# Shaping a nanobody against YoeB

The target is the bacterial putative mRNA interferase YoeB: MKIVFNERAWQEYMFWVSNDKMIVKKINELIKDIIKDPYSGIGKPEKLKYDKKDLYSRRINLEHRLVYHIENNNLIITSCKYHYNKE

The starting nanobody, numbered sequentially along its chain, is: EVQLVESGGGLVQAGDSLRLSCTASGRTSSSDPMAWFRQAPGKEREFVSVIIQAVDFTDYADSVRGRFSISADSAKNTVYLQMNSLKPEDTAVYYCAVQTYSKVIIIREGEFFQHWGQGTQVTVSS

Computed backbone of the complex, before any changes:
């Protein structure tokens, strides 16, 4: 299985390196768990209701989610930062 | 230009250990994925292990998980592959590679790595 970060996800991942390394550790743990089983595991996997790509999320913490989908045996990570205010 | 030089290959017996080194020269970043791939005779090149220092991320192919360990020494611009409990199936040329930039980061596929070393031979006899 390939692991793909889109540009937004990569920029957010690098943001956490400079701002909170515990979040980085959690993201790494989630990625490894998703590779084992994309649809069950740690971080309370949930299917997101409003996207035709069958996007899933894993909880990083109360405020932030790792958002991803599986396409042709590729893990595609689309974001790893979520703002509380629902903008 | 980025250049990579592998070393540490050799002939060993099953059950032995080897440590491979890959020293990078030229401009690289701790956020650049660095990886080991290998190619056995008559087989396609396969992913072995990857490290991204900036995020402290490591990953392994299932065939080597638990036996191989990837690490880095940023002061020496060097990545290591510690290979323990070697098997005849591990016989291959081992290549170091780095992904210096793309708009999309793909860390298990060699086609997305721009710079490659010359390779170092590892031969494991039974």
């Amino acid at each position: 299985m390939k692991i793909v970060f889109n540009e937004r996800a990569w920029q957010e991942y690098m943001f956490w390196v400079s701002n909170d390394k515990m979040i980085v550790k959690k993201i790494n743990e989630l990625i490894k768990d998703i590779i084992k089983d994309p649809y069950s595991g740690i971080g309370k996997p949930e299917k997101l209701k409003y996207d035709k790509k069958d996007l899933y999320s894993r909880r990083i913490n109360l405020e932030h989610r790792l958002v991803y989908h599986i396409e042709n045996n590729n893990l595609i990570i689309t974001s790893c930062k979520y703002h509380y205010n629902k903008e | 230009e980025v250049q990579l030089v592998e070393s540490g290959g050799g002939l060993v017996q099953a059950g032995d250990s080897l440590r491979l080194s890959c020293t990078a020269s030229g401009r690289t970043s701790s956020s650049d994925p660095m990886a080991w791939f290998r190619q056995a005779p008559g087989k396609e090149r396969e992913f072995v292990s990857v490290i991204i220092q900036a995020v402290d991320f490591t990953d392994y192919a299932d065939s080597v998980r638990g036996r191989f360990s990837i690490s880095a020494d940023s002061a020496k611009n060097t990545v290591y592959l510690q290979m323990n409990s070697l098997k005849p199936e591990d016989t291959a040329v081992y290549y170091c590679a780095v992904q210096t930039y793309s708009k999309v980061i793909i860390i298990r596929e060699g086609e997305f790595f721009q710079h490659w070393g010359q390779g170092t031979q590892v031969t494991v006899s039974s």

Nothing here is measured: the structures are predictions, and every statement about binding is inferred from them.

## CDR1 and CDR2 against the helices

Round 1 tries S31T/V55Q. In the nanobody, S31 of CDR1 rests on target M14, while V55 of CDR2 lies against target Y13, V17 and V24 and makes a backbone hydrogen bond to N28. Predicted binding is far weaker than for the starting design, which remains the baseline. The variant cannot be placed reliably. A polar glutamine may suit that hydrophobic patch poorly, though T31 could share the blame.

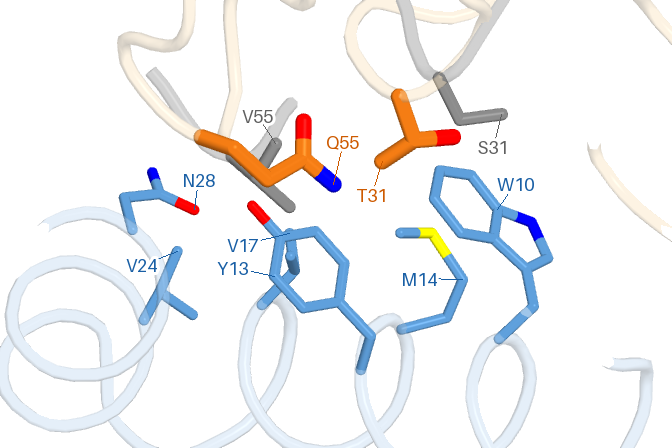
V55Q and S31T near target Y13, M14, V17 and V24, with old side chains gray, new ones orange and target residues blue. Here and below, any dashes link polar atoms that lie close in one sampled model; the description keeps to bonds found in a majority of the models.

Round 2 is V55F/F57Y/E111I. Near V55, binder F57 leans on target N28 and I31, while E111 in CDR3 has no lasting partner. This is expected to be a much weaker binder, and its position is uncertain. The added aromatic bulk may crowd the helices, but the three effects cannot be separated.

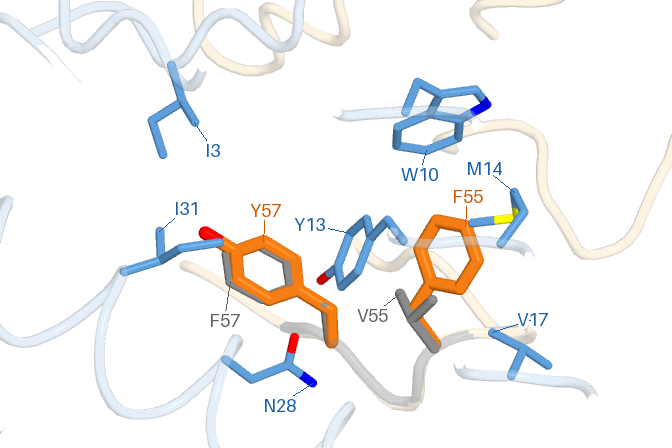
V55F and F57Y, overlaid on the earlier pose, near target Y13, V17, N28 and I31.

## CDR3 along the strand

Round 3 makes I52M/I105L/I106L. Binder I52 and I105 both touch target W10, I105 also meets F5 through its side chain and a backbone hydrogen bond, and I106 covers target V4. Predicted binding falls sharply, with no well-defined complex. CDR3 runs along the target's strand, so losing two β-branched residues, which favor an extended backbone, is one plausible cause.

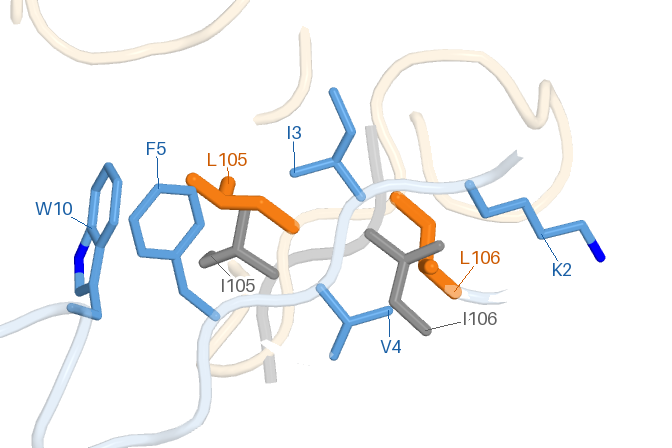
I105L and I106L beside target V4, F5 and W10.

In round 4, I107Y replaces a residue that lies against target I3 and hydrogen-bonds to it, backbone to backbone. Predicted binding is weaker. No reliable placement emerges, perhaps because the ring cannot fit while the backbones stay paired.

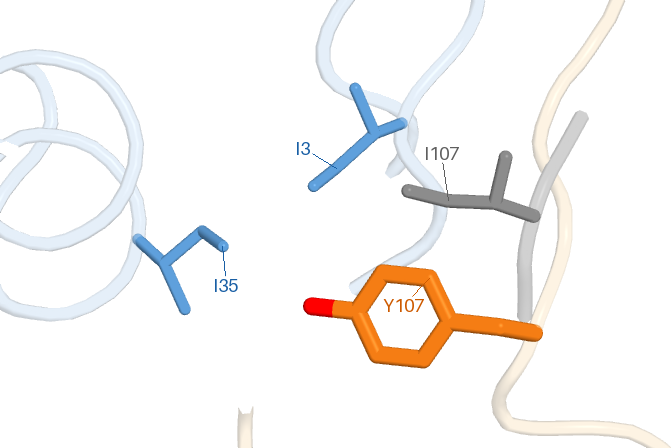
I107Y near target I3 and I35.

Round 5 combines D59N/I106T/E109V. Binder D59 grazes target I3 and I35, I106 sits on V4, and E109 lies against K2. The variant is expected to bind far more weakly and has no dependable pose. Putting a hydroxyl beside V4 and removing an acid beside K2 could both contribute.

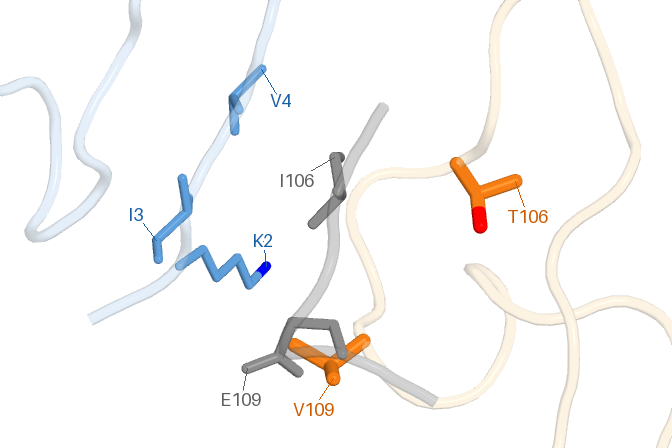
I106T and E109V, overlaid on the earlier pose, beside target K2, I3 and V4.

## Around target M14

Round 6, S31G, removes the side chain resting on target M14. Predicted binding is essentially unchanged, and the baseline stays. G31 only brushes target W10 and M14, which suggests the serine contributes little.

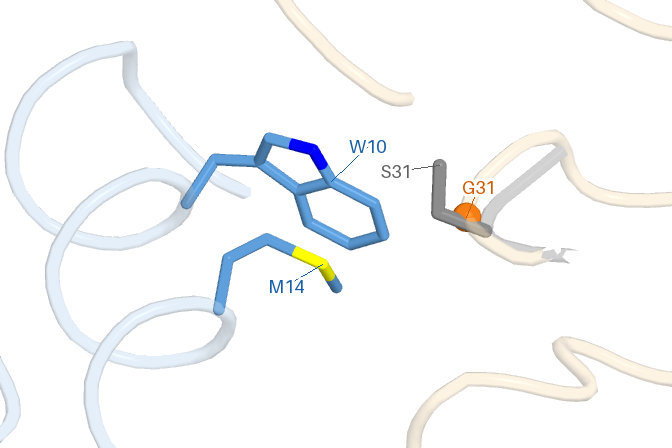
S31G near target W10 and M14.

Round 7 tests V55M, at the valine facing target Y13, V17 and V24. The variant is expected to bind about as well as the baseline and is not kept. Methionine retains Y13, V17 and the bond to N28 and reaches W10 and M14, but it leaves V24, and binder S31 loses M14. The flexible chain seems to trade one set of contacts for another.

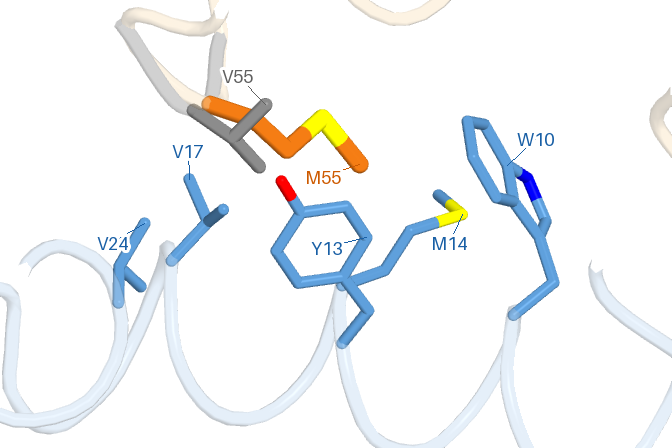
V55M among target W10, Y13, M14, V17 and V24.

## Target W10 and the neighboring strand

Round 8 introduces Y101P/K103R/I105V. Binder Y101 has no steady contact, K103 lies against target E7, and I105 touches F5 and W10. Predicted binding is stronger, and all three mutations enter the baseline. P101 now sits against W10, R103 makes a backbone hydrogen bond with E7, and V105 keeps the isoleucine's contacts. Proline may stiffen the loop while offering a nonpolar ring to the tryptophan, but no single mutation can take the credit.

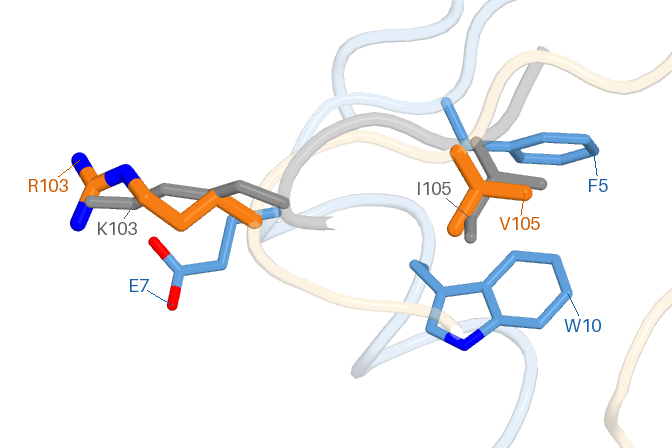
I105V and K103R with target F5, E7 and W10.

Round 9 is R108P, at an arginine lying against target I3. Predicted binding is much weaker, and the complex becomes ill-defined. Proline lacks an amide hydrogen and restricts the backbone, so it probably disturbs the pairing at neighboring binder I107, besides removing the arginine's contact.

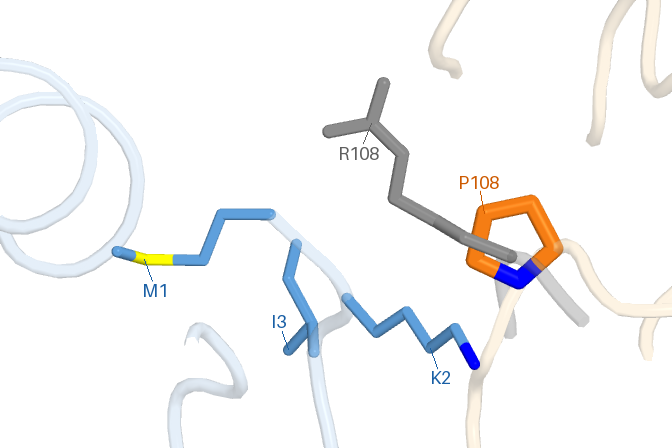
R108P beside target M1, K2 and I3.

Round 10, I106V, trims one carbon from the side chain on target V4. This is expected to be a stronger binder and becomes the baseline. V106 still touches V4, so the contacts do not explain the gain. Valine may simply fit more comfortably while staying nonpolar and β-branched.

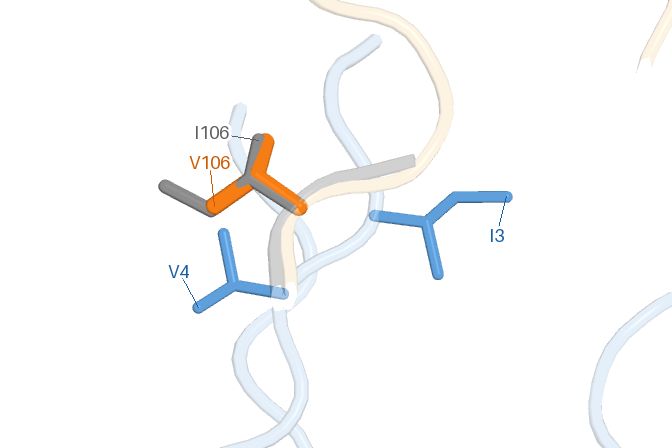
I106V beside target I3 and V4.

Round 11 makes F57W/V105L. In the baseline, F57 touches target N28, I31 and K32, and V105 pairs with F5 and contacts W10. Predicted binding drops steeply. Both new residues keep those partners and binder V106 reaches target K2, but I52 loses W10 and R108 loses I3. The larger side chains appear to shift the nanobody at the expense of contacts elsewhere.

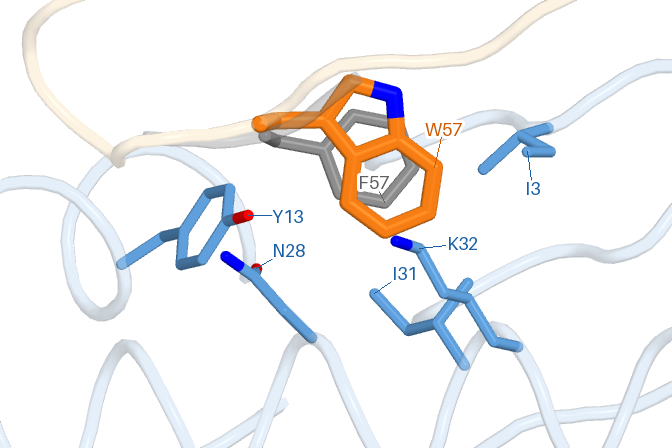
F57W near target N28, I31 and K32.

Round 12, V105I/V106I/R108Y, alters residues that contact target F5 and W10, V4, and I3, respectively. The result is expected to be a far weaker binder. I105 loses its bond to F5 and only skims I3 and V4, I106 now pairs with I3, and Y108 also touches I3. Binder S31, I52 and F57 lose target M14, W10 and I31. The strand seems to slip out of register. Both isoleucines pair normally in the starting design, so Y108 or the combination is the likelier cause.

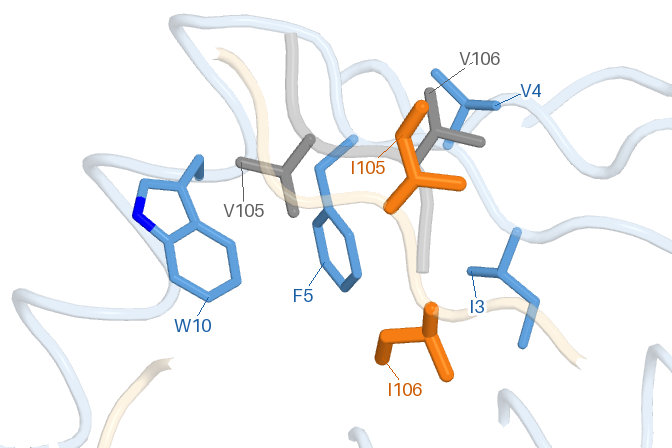
V105I and V106I with target I3, V4, F5 and W10.

## The CDR2 turn and the paired backbones

Round 13 tries V55A/D56G. Both old residues make backbone hydrogen bonds to target N28, and V55 also covers Y13, V17 and V24. Predicted binding strengthens, and the pair is carried forward. A55 keeps Y13 and its bond to N28, G56 only grazes N28, and F57 lets go of K32, while binder A54 gains a backbone hydrogen bond to target K21. A smaller, more flexible turn may settle better against the helices, though neither mutation is tested alone.

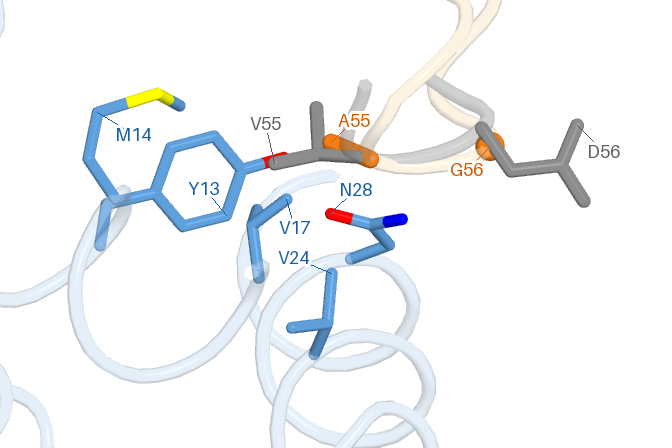
V55A and D56G near target Y13, V17, V24 and N28.

Round 14 is G56K/V106P/I107G. Binder G56 lightly touches target N28, V106 sits on V4, and I107 pairs with I3. Predicted binding is far weaker, with no trustworthy arrangement of the two chains. Proline and glycine are both poor strand formers and probably undo the pairing, and lysine may also strain the turn.

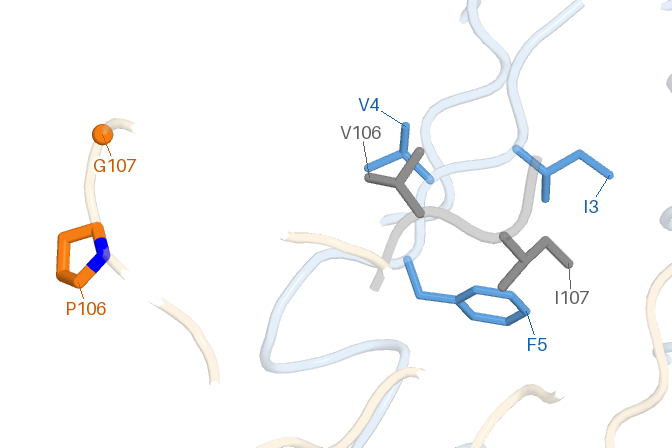
V106P and I107G, overlaid on the earlier pose, beside target I3, V4 and F5.

## The rim of the interface

Round 15, E111R, reverses the charge of a residue with no consistent target contact. Predicted binding holds level, and the baseline is retained. R111 sits near the similarly positive target K2, while binder E109 gains a salt bridge to that lysine. The two effects may cancel.

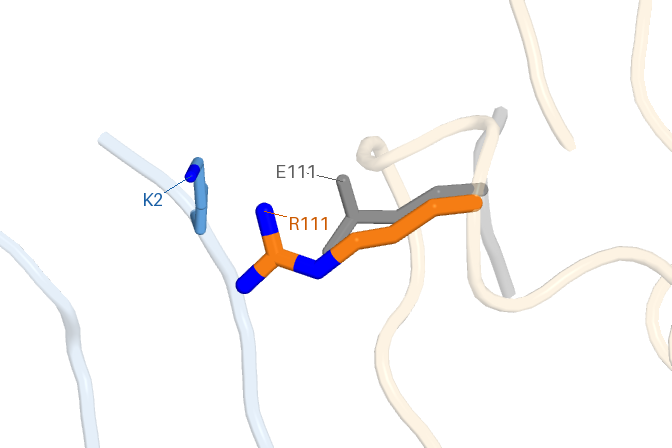
E111R near target K2.

Round 16 brings T58A/V104I/E109D. Binder T58 skims target K32, V104 brushes V4 and F5, and E109 lies against K2. This is expected to be a comparable binder and is not adopted. A58 remains marginal, I104 reaches target N6, and D109 adds a salt bridge to K2. Binder R103, however, loses the salt bridge it has with target E7 in the baseline, possibly offsetting those gains.

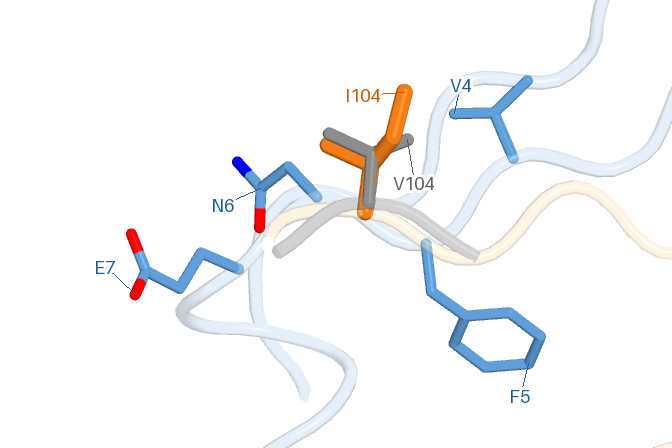
V104I beside target V4, F5, N6 and E7.

Round 17 makes S29P, at a CDR1 residue with no stable contact to YoeB. Predicted binding stays about the same, so the serine remains. Proline finds no partner either, consistent with a position outside the interface.

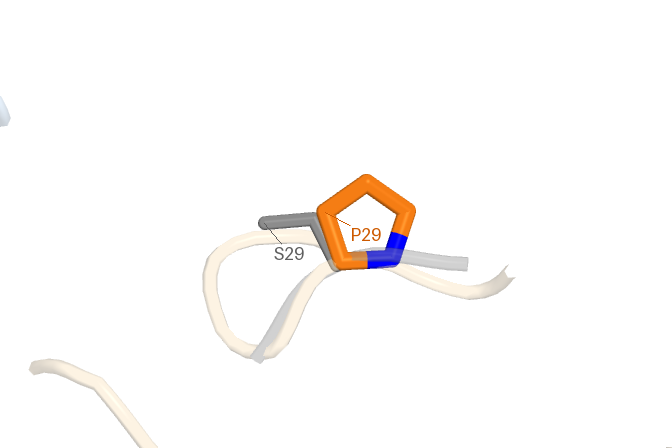
S29P, with no target residue close enough to be drawn.

## The interface as a whole

The best design is the round 13 baseline, carrying V55A/D56G/Y101P/K103R/I105V/I106V. Its modelled interface is well defined, and its predicted binding is far stronger than that of the starting nanobody.

Its sequence is: EVQLVESGGGLVQAGDSLRLSCTASGRTSSSDPMAWFRQAPGKEREFVSVIIQAAGFTDYADSVRGRFSISADSAKNTVYLQMNSLKPEDTAVYYCAVQTPSRVVVIREGEFFQHWGQGTQVTVSS

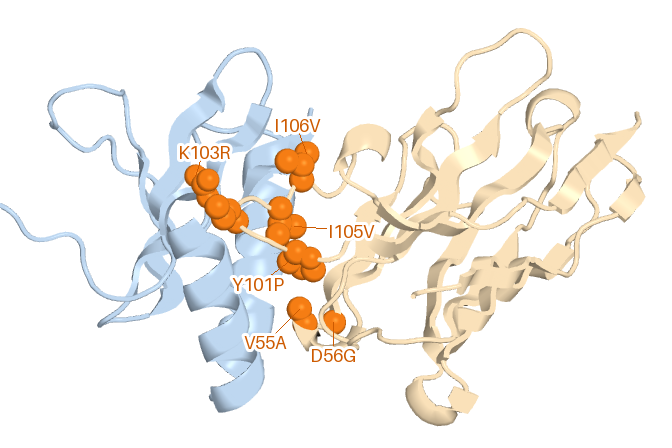
The final complex, with the target pale blue, the binder pale orange and side chains that differ from the start as orange spheres.

The predictions favor an extended CDR3 paired with the target's N-terminal strand, with binder V105 bonded to F5 and I107 to I3. Nonpolar, β-branched side chains suit positions 105 to 107, and valine at 106 is the only gain traced to a single mutation. On either side, binder R103 forms a salt bridge with target E7, R108 touches I3, and E109 meets K2.

On the helices, the favored design surrounds target W10 with nonpolar binder residues P33, I52, P101 and V105. Its CDR2 turn is small at 55 and 56, with backbone hydrogen bonds from A54 to target K21 and from A55 to N28, and with F57 alongside N28. Binder positions 29, 31 and 111 each tolerate a substitution with little predicted effect.

The predictions argue against tyrosine at binder position 107 and proline at 108. With less certainty, because the mutations come in groups, they also disfavor leucine at 105 or 106, threonine or proline at 106, glycine at 107, tyrosine at 108, glutamine or phenylalanine at 55, and larger aromatics at 57.